The target was DUF4926, a bacterial domain of unknown function. Its binding site was a surface of β-strands and neighbouring loops, presenting tryptophans and small aliphatic side chains among charged and polar ones.

Target sequence: MIPDIGDIIELVTDIPEKNLRAGVRGAVVHCHGNDVYEIEFTDENGETLDFSALHAKHFIVVWRAETRQWIPIAEQTSALVAGLPDDAAKEVLDFARFLFMRNYQSAGYKVLRKNSLSQHKHHTQIV

The starting design was a helical minibinder of 82 residues: SPNDPAEEREILIIVIRSLSRILARRLKEALARSDDDDDREELEDQIAYVEEVMEDIETFDNEELRETLRIMREIFRELRRQ

Predicted starting complex, target first:
Amino acid sequence: MIPDIGDIIELVTDIPEKNLRAGVRGAVVHCHGNDVYEIEFTDENGETLDFSALHAKHFIVVWRAETRQWIPIAEQTSALVAGLPDDAAKEVLDFARFLFMRNYQSAGYKVLRKNSLSQHKHHTQIV
Amino acid sequence: SPNDPAEEREILIIVIRSLSRILARRLKEALARSDDDDDREELEDQIAYVEEVMEDIETFDNEELRETLRIMREIFRELRRQ
Repeated sequence: MIPDIGDIIELVTDIPEKNLRAGVRGAVVHCHGNDVYEIEFTDENGETLDFSALHAKHFIVVWRAETRQWIPIAEQTSALVAGLPDDAAKEVLDFARFLFMRNYQSAGYKVLRKNSLSQHKHHTQIV
Repeated sequence: SPNDPAEEREILIIVIRSLSRILARRLKEALARSDDDDDREELEDQIAYVEEVMEDIETFDNEELRETLRIMREIFRELRRQ
């Protein structure tokens, strides 16, 4: 996804020389070219904390000005994973599988109380 | 919800304030460089618009905020062309 004016971004790396930590958010206020964007970071009152010119590798888009919508969590997660080495990306997939099985077992518990037994023991059988 | 009107309002105000601060600066810089009367008049109108938005933004409803964001992004695009 290409950042654009008015988008909200979230840092995915620390930038210690600018006192910026991963997880902070700012607004895109200028496009410099070569995948470099000017970001304004604000405090809780909306007052300017800092302006930083940042390469897009340092952040993901989390809110789209064009649509006025949050980027879906799945798409944000995909953007993060795309920047990971294969081994780290596989760890994310393994954790996602664990959470999926946990949620399925919760929903499957409701189904099991009303219906016949299901494949919910699949997770425990794998271990 | 991603469509919560109160949440959308908070985000729109934050983004519009950010864009307004930068637009006001950049439009004034462009005005200082311009020597064409029609260009200067348009830049002055845009500066007045941006400053009025900064003054009045807390009075806007969500439809006004959405339109304001669209207009400011359009002004940014016009500045980028030159």

Helix 1 of the binder lay across the site, from the target's Trp63 and Trp70, past Gly6, Ile8 and Val29, to Glu40 and His30. Helix 3 met the target's loops around Asp4, Ile5 and Ala65. All structures and binding outcomes described here were computed, and none was measured. Each trial applied its swaps to the template, the best binder design up to that point.

Trial 1 made Ile11→Val + Arg77→His. Ile11, in helix 1, had packed against the target's Trp63 and Trp70, while Arg77, in helix 3, only grazed its Asp4. Predicted affinity was about the same, and the starting design remained the template. Val11 still reached both tryptophans, which suggested that a smaller branched side chain could cover these rings, and His77 settled against the target's Ile5.

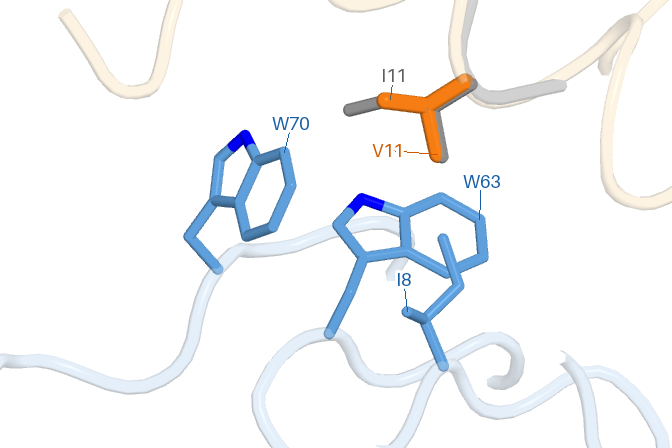
Ile11→Val near the target's Ile8, Trp63 and Trp70, with the old side chain in gray, the new one in orange and target residues in blue. Here and below, any dashes link polar atoms that lie close in one sampled model; only those that persist from model to model count as bonds in the text.

Trial 2 made Ile22→Gly + Arg77→His. Ile22, in helix 1, had rested on the target's Val29 and Phe51, and Arg77 had brushed its Asp4. The pair was predicted to improve binding, and both swaps entered the template. Gly22 made no lasting contact and His77 stayed at the fringe of Asp4, but the binder's Leu69 and Phe76 gained packing on the target's Arg68 and His30, respectively. Removing bulk may have let the helices seat differently. Since His77 had appeared in trial 1 without a gain, Gly22 was the likelier cause, though it was never tested alone.

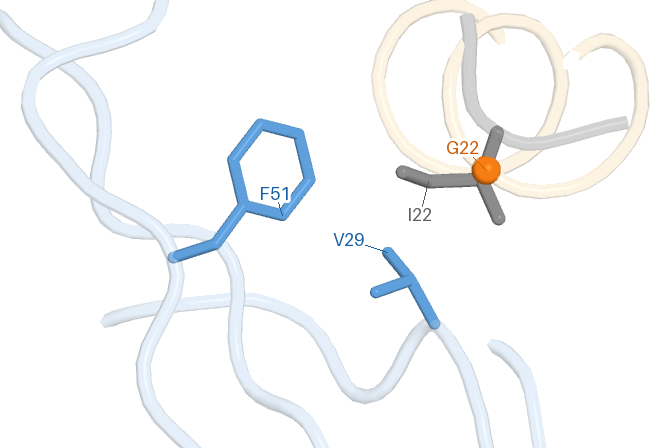
Ile22→Gly beside the target's Val29 and Phe51.

Trial 3 tested Ile11→Val + Arg26→Asn, both in helix 1. Ile11 had sat on the target's tryptophan pair, and Arg26 had packed against and hydrogen-bonded to its His30. The variant scored level with the template and was set aside. Val11 and Asn26 preserved those interactions, so a neutral amide apparently served His30 as well as arginine did. The binder's Arg21 and Arg25 also picked up packing on the target's Glu40 and Phe51, respectively.

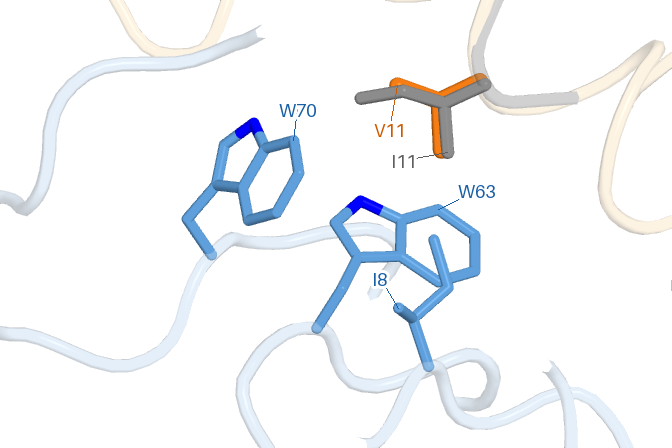
Ile11→Val with the target's Ile8, Trp63 and Trp70.

Trial 4 introduced Asn3→His + Arg80→Tyr. Asn3, in the binder's opening loop, had skimmed the target's Gln69, and Arg80, near the end of helix 3, had skimmed its Cys31. Predicted binding did not shift appreciably, and neither swap was kept. His3 remained marginal. Tyr80 packed on the target's His30 and Cys31 and hydrogen-bonded to His30, while the binder's His77 bonded to the target's Asp4. These added contacts brought no evident benefit.

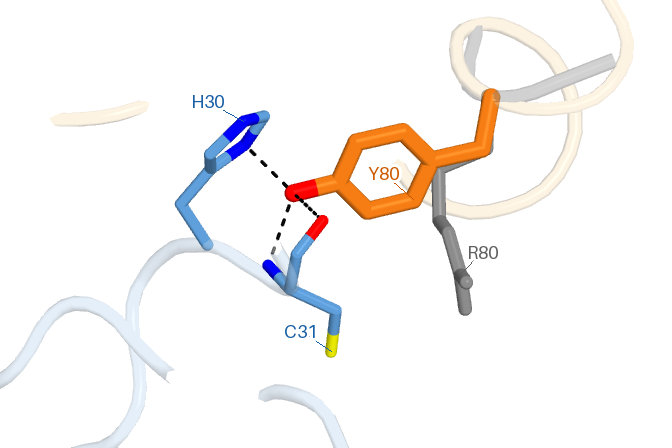
Arg80→Tyr next to the target's His30 and Cys31.

Trial 5 combined Glu10→Arg + Ser18→Ala in helix 1. Glu10 had no stable partner, whereas Ser18 had hydrogen-bonded to the target's Glu40. The template stayed, as predicted affinity was essentially unchanged. Arg10 found no partner either, and Ala18 packed on Glu40 in place of the hydrogen bond. Elsewhere the binder's Arg17 bonded to the backbone of the target's Asn45, and the binder's Leu12 left the target's Arg68. The serine hydroxyl seemed dispensable, perhaps because alanine fitted the same small space and suits a helix.

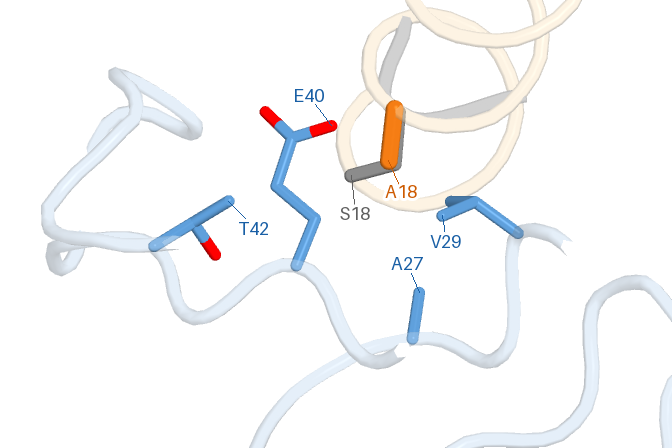
Ser18→Ala among the target's Ala27, Val29, Glu40 and Thr42.

Trial 6 made Glu8→Pro + Val15→Ile, again in helix 1. Glu8 had formed a salt bridge with the target's Arg68, and Val15 had nestled against its Gly6, Ile8 and Trp63. This design was predicted to bind more weakly and was dropped. Pro8 lost the salt bridge, while Ile15 kept the same neighbours. The binder's Glu7 also lost its hydrogen bond to the target's Trp70, and Leu69 came off the target's Ala65. Proline lacks both the charge and the backbone NH of glutamate and may have disturbed the helix, but crowding by Ile15 could not be excluded.

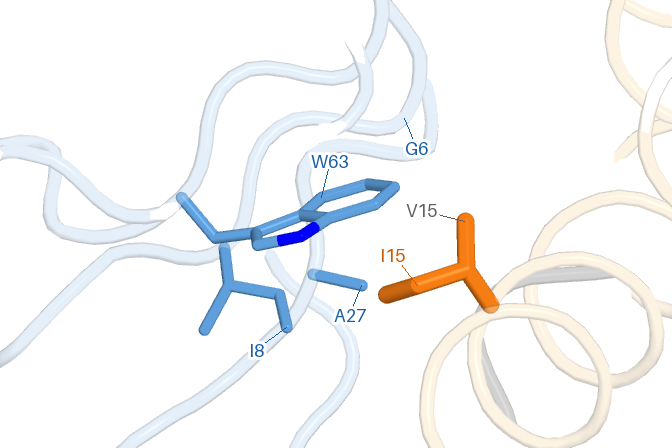
Val15→Ile facing the target's Gly6, Ile8, Ala27 and Trp63.

Trial 7 tried Glu7→Leu + Arg66→Leu. Glu7, early in helix 1, had hydrogen-bonded to and packed on the target's Trp70. Arg66, in helix 3, had lain against the target's Arg68 despite their like charges. Predicted affinity was lower, so the template stood. Leu7 made no steady contact, whereas Leu66 still packed on Arg68. The binder's Leu12 and Leu69 slipped off the target's Arg68 and Ala65, respectively, although Arg26 gained a salt bridge to the target's Glu38. Losing the hold on Trp70 plausibly outweighed any relief of charge repulsion, but the swaps were not separated.

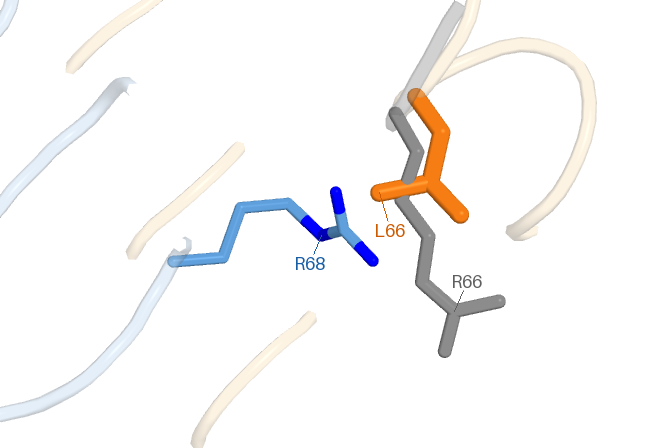
Arg66→Leu alongside the target's Arg68.

Trial 8 made Ile14→Val + Arg25→Ala in helix 1. Ile14 had only brushed the target's Thr42, and Arg25 had formed a salt bridge with its Glu38. The design scored on a par with the template and was not adopted. Val14 lightly touched the target's Thr42 and Gly46, and Ala25 had no regular partner. The lost ion pair seemed to matter little, as can happen when water competes for surface charges.

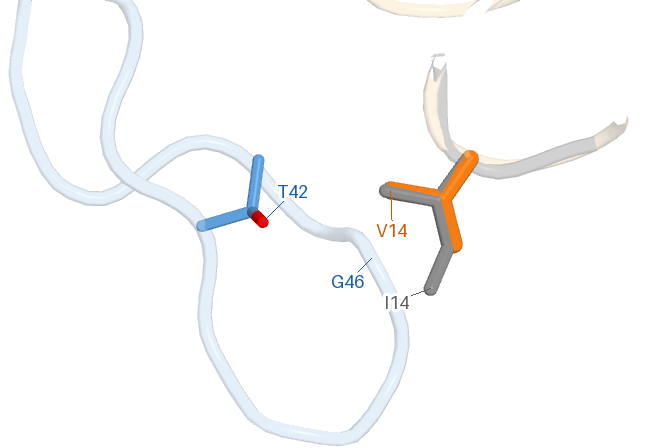
Ile14→Val near the target's Thr42 and Gly46.

Trial 9 paired Asn3→His + Arg66→Gln. Asn3 had been at the edge of the target's Gln69, and Arg66 had pressed against its Arg68. No real change in binding was predicted, and the template was retained. His3 had no steady contact, Gln66 kept the packing on Arg68, and the binder's Leu12 lost its own. Removing the like charge gave no apparent gain or penalty, which pointed tentatively to Leu7 as the trouble in trial 7.

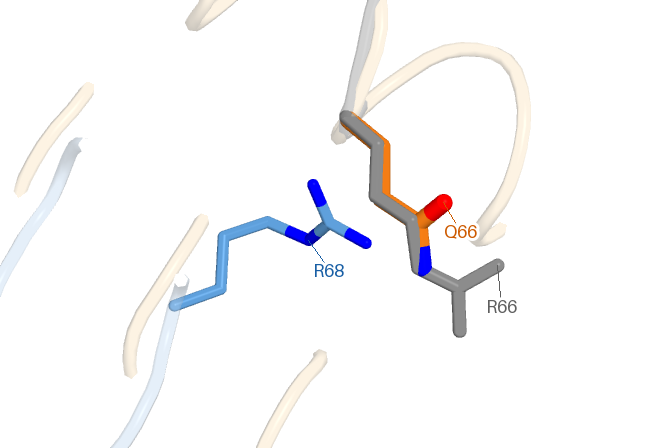
Arg66→Gln against the target's Arg68.

Trial 10 tested Ser18→Ala + Glu64→Asp. Ser18 had donated a hydrogen bond to the target's Glu40, and Glu64, in helix 3, had no persistent target contact. Predicted affinity again matched that of the template, which was kept. Ala18 packed on Glu40, Asp64 stayed out of contact, and the binder's Leu12 parted from the target's Arg68. As in trial 5, a small side chain without a hydroxyl appeared sufficient at position 18.

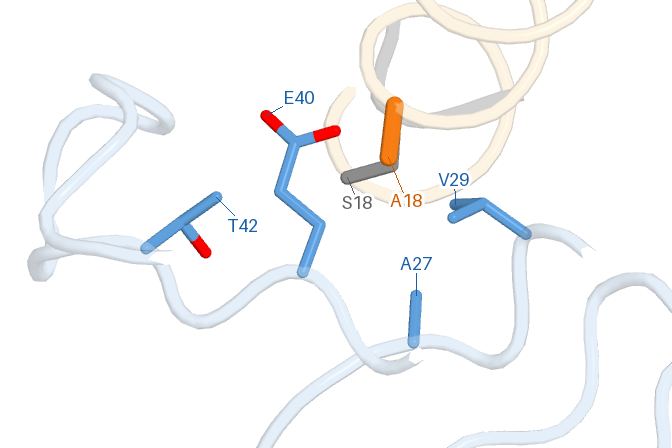
Ser18→Ala with the target's Ala27, Val29, Glu40 and Thr42.

Trial 11 introduced Asp35→Lys + Arg80→Ala. Asp35 sat in a binder loop with no target partner, and Arg80 had grazed the target's Cys31. The result scored about even with the template and was not carried forward. Neither new residue made steady contact, while the binder's Arg26 paired with the target's Glu38 and His77 hydrogen-bonded to the target's Asp4. Both replaced side chains had probably contributed little.

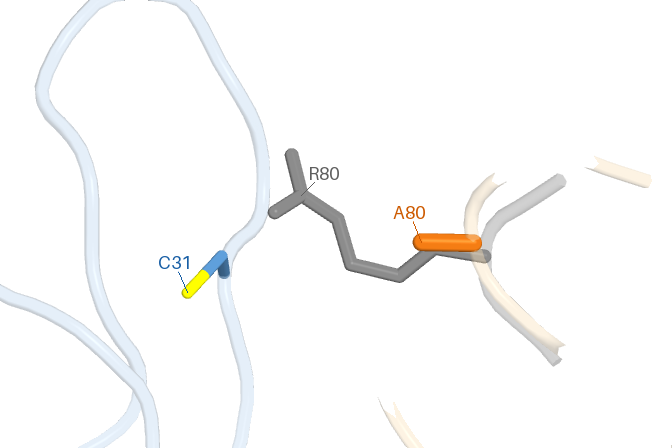
Arg80→Ala near the target's Cys31.

Trial 12 made Ile11→Val + Arg80→Phe. Ile11 had covered the target's Trp63 and Trp70, and Arg80 had been just within reach of its Cys31. Predicted binding held steady, leaving the template as it was. Val11 retained both tryptophans, Phe80 packed on the target's His30, and His77 again bonded to the target's Asp4. Like tyrosine, this ring at position 80 added contact without evident reward. The binder's Glu7 lost its hydrogen bond to Trp70, so that bond alone was unlikely to explain trials 6 and 7.

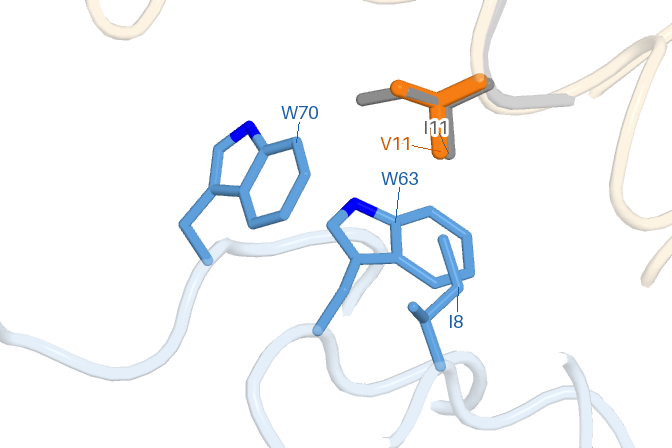
Ile11→Val beside the target's Ile8, Trp63 and Trp70.

Trial 13 tried Ile14→Ser + Arg25→His. Ile14 had lightly touched the target's Thr42, and Arg25 had been paired with its Glu38. The swaps were predicted to leave binding much the same and were not kept. Neither new side chain engaged the target, reinforcing the impression that both positions were peripheral. His77 bonded to the target's Asp4, while the binder's Leu12 and Phe76 lost their packing on the target's Arg68 and His30, respectively.

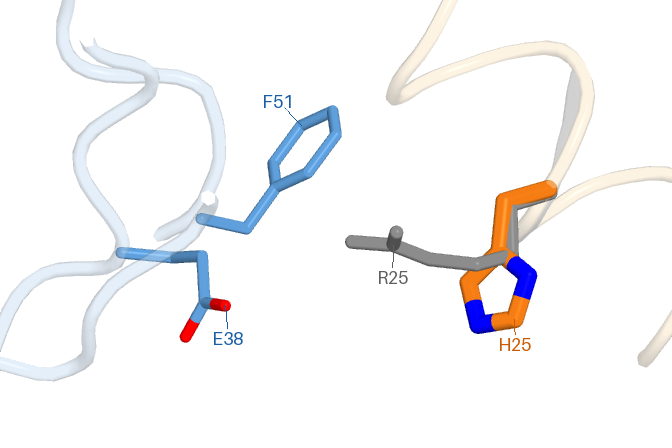
Arg25→His near the target's Glu38 and Phe51.

Trial 14 combined Ile11→Thr + Arg25→Ser. Ile11 had packed on the target's two tryptophans, and Arg25 had bridged to its Glu38. Predicted affinity stayed close to the template's, and the variant was passed over. Thr11 held Trp63 but not Trp70, and Ser25 had no stable contact. Threonine shares valine's branched shape, which may have been enough at position 11 despite its polarity.

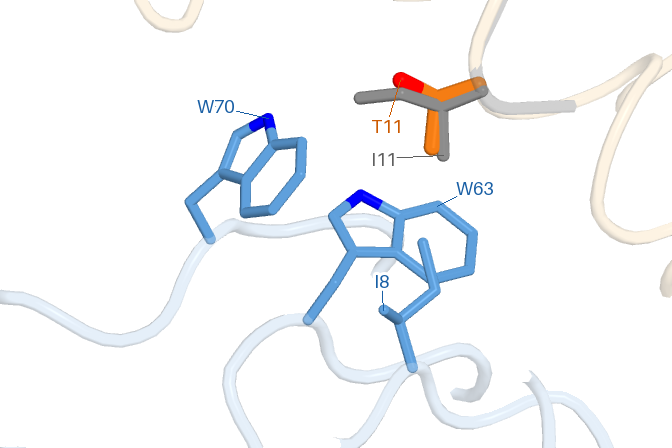
Ile11→Thr facing the target's Ile8, Trp63 and Trp70.

Trial 15 made Phe76→Ala + Arg80→Ala, a turn apart in helix 3. Phe76 had packed on the target's Ile5 and His30, and Arg80 had brushed its Cys31. This design scored above the template and replaced it. Ala76 still packed on Ile5, and Ala80 lay lightly against Ile5, His30 and Cys31. The binder's Arg26 gained a salt bridge to the target's Glu38, and His77 a hydrogen bond to its Asp4. Meanwhile Leu12, Leu19 and Leu69 lost packing on the target's Trp63, Ile5 and Ala65, respectively. Trial 11 had shown Ala80 and both new polar links without a gain, so shedding the phenyl ring, alone or together with Arg80, probably let helix 3 fit better.

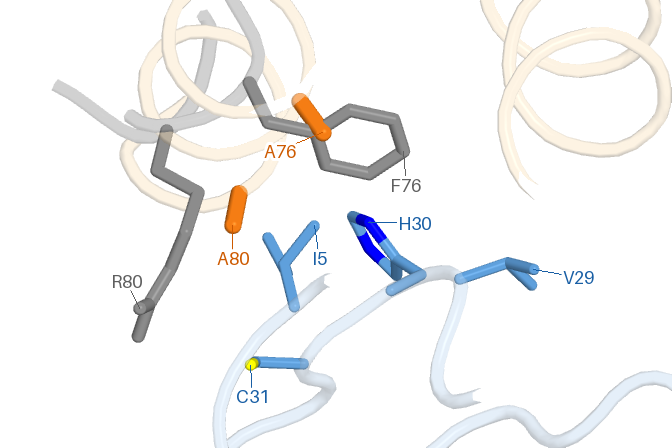
Phe76→Ala + Arg80→Ala with the target's Ile5, Val29, His30 and Cys31.

Trial 16 tested Leu19→Phe + Arg26→Asn in helix 1. Leu19 had packed on the target's Gly6 and Val29. Arg26 had lain against its His30 and Glu38, forming a salt bridge with the latter. The pair was predicted to impair binding severely and was rejected. Phe19 touched Ile5 and Val29 but not Gly6, and Asn26 kept only a hydrogen bond to Glu38. The binder's Leu12, Val15 and Ser18 lost packing on the target's Arg68, Gly6 and Glu40, respectively, while Leu69 gained the target's Trp63. The large ring may have pried helix 1 away from the surface. Asn26 had been tolerated in trial 3, but on a template without that salt bridge, so it could have shared the blame.

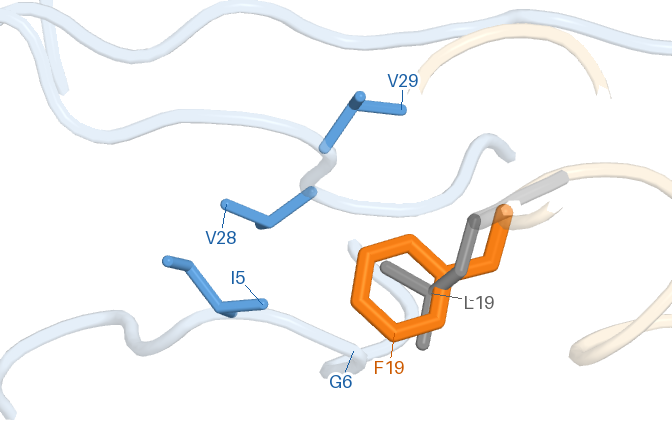
Leu19→Phe among the target's Ile5, Gly6, Val28 and Val29.

The best design overall came from trial 15 and carried Ile22→Gly + Phe76→Ala + Arg77→His + Arg80→Ala. It was predicted to bind far more tightly than the starting design, with a confidently modelled interface.

Final sequence: SPNDPAEEREILIIVIRSLSRGLARRLKEALARSDDDDDREELEDQIAYVEEVMEDIETFDNEELRETLRIMREIAHELARQ

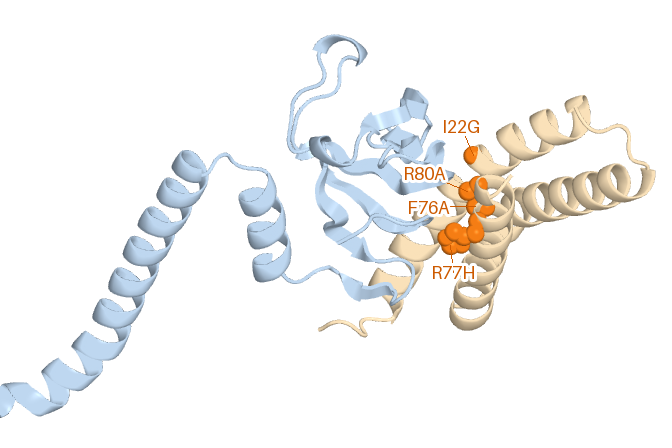
The final complex, with the target in pale blue, the binder in pale orange and side chains that differ from the start as orange spheres.

Taken together, the predictions favored a modestly sized aliphatic core on helix 1. The binder's Val15 and Leu19 covered the target's Gly6, Ile8, Val29 and Trp63, and Ile11 met Trp63 and Trp70, where valine or threonine also served. Small residues were favored at binder positions 22 and 76, and alanine sufficed at 18 and 80. Around this core, the binder's Glu7 and Glu8 engaged the target's Trp70 and Arg68. Arg21 and Arg26 paired with the target's Glu40 and Glu38, and Arg73 and His77 held its Asp4 and Ile5, although Arg21 and Arg73 were never varied. Binder positions 14 and 25 tolerated every replacement tried, and aromatic rings at 80 offered no predicted advantage. The changes to avoid, each seen only as a pair, were Pro8 with Ile15, Leu7 with Leu66 and especially Phe19 with Asn26. On this target, the predictions favored trimming bulky side chains while preserving the charged residues around the core.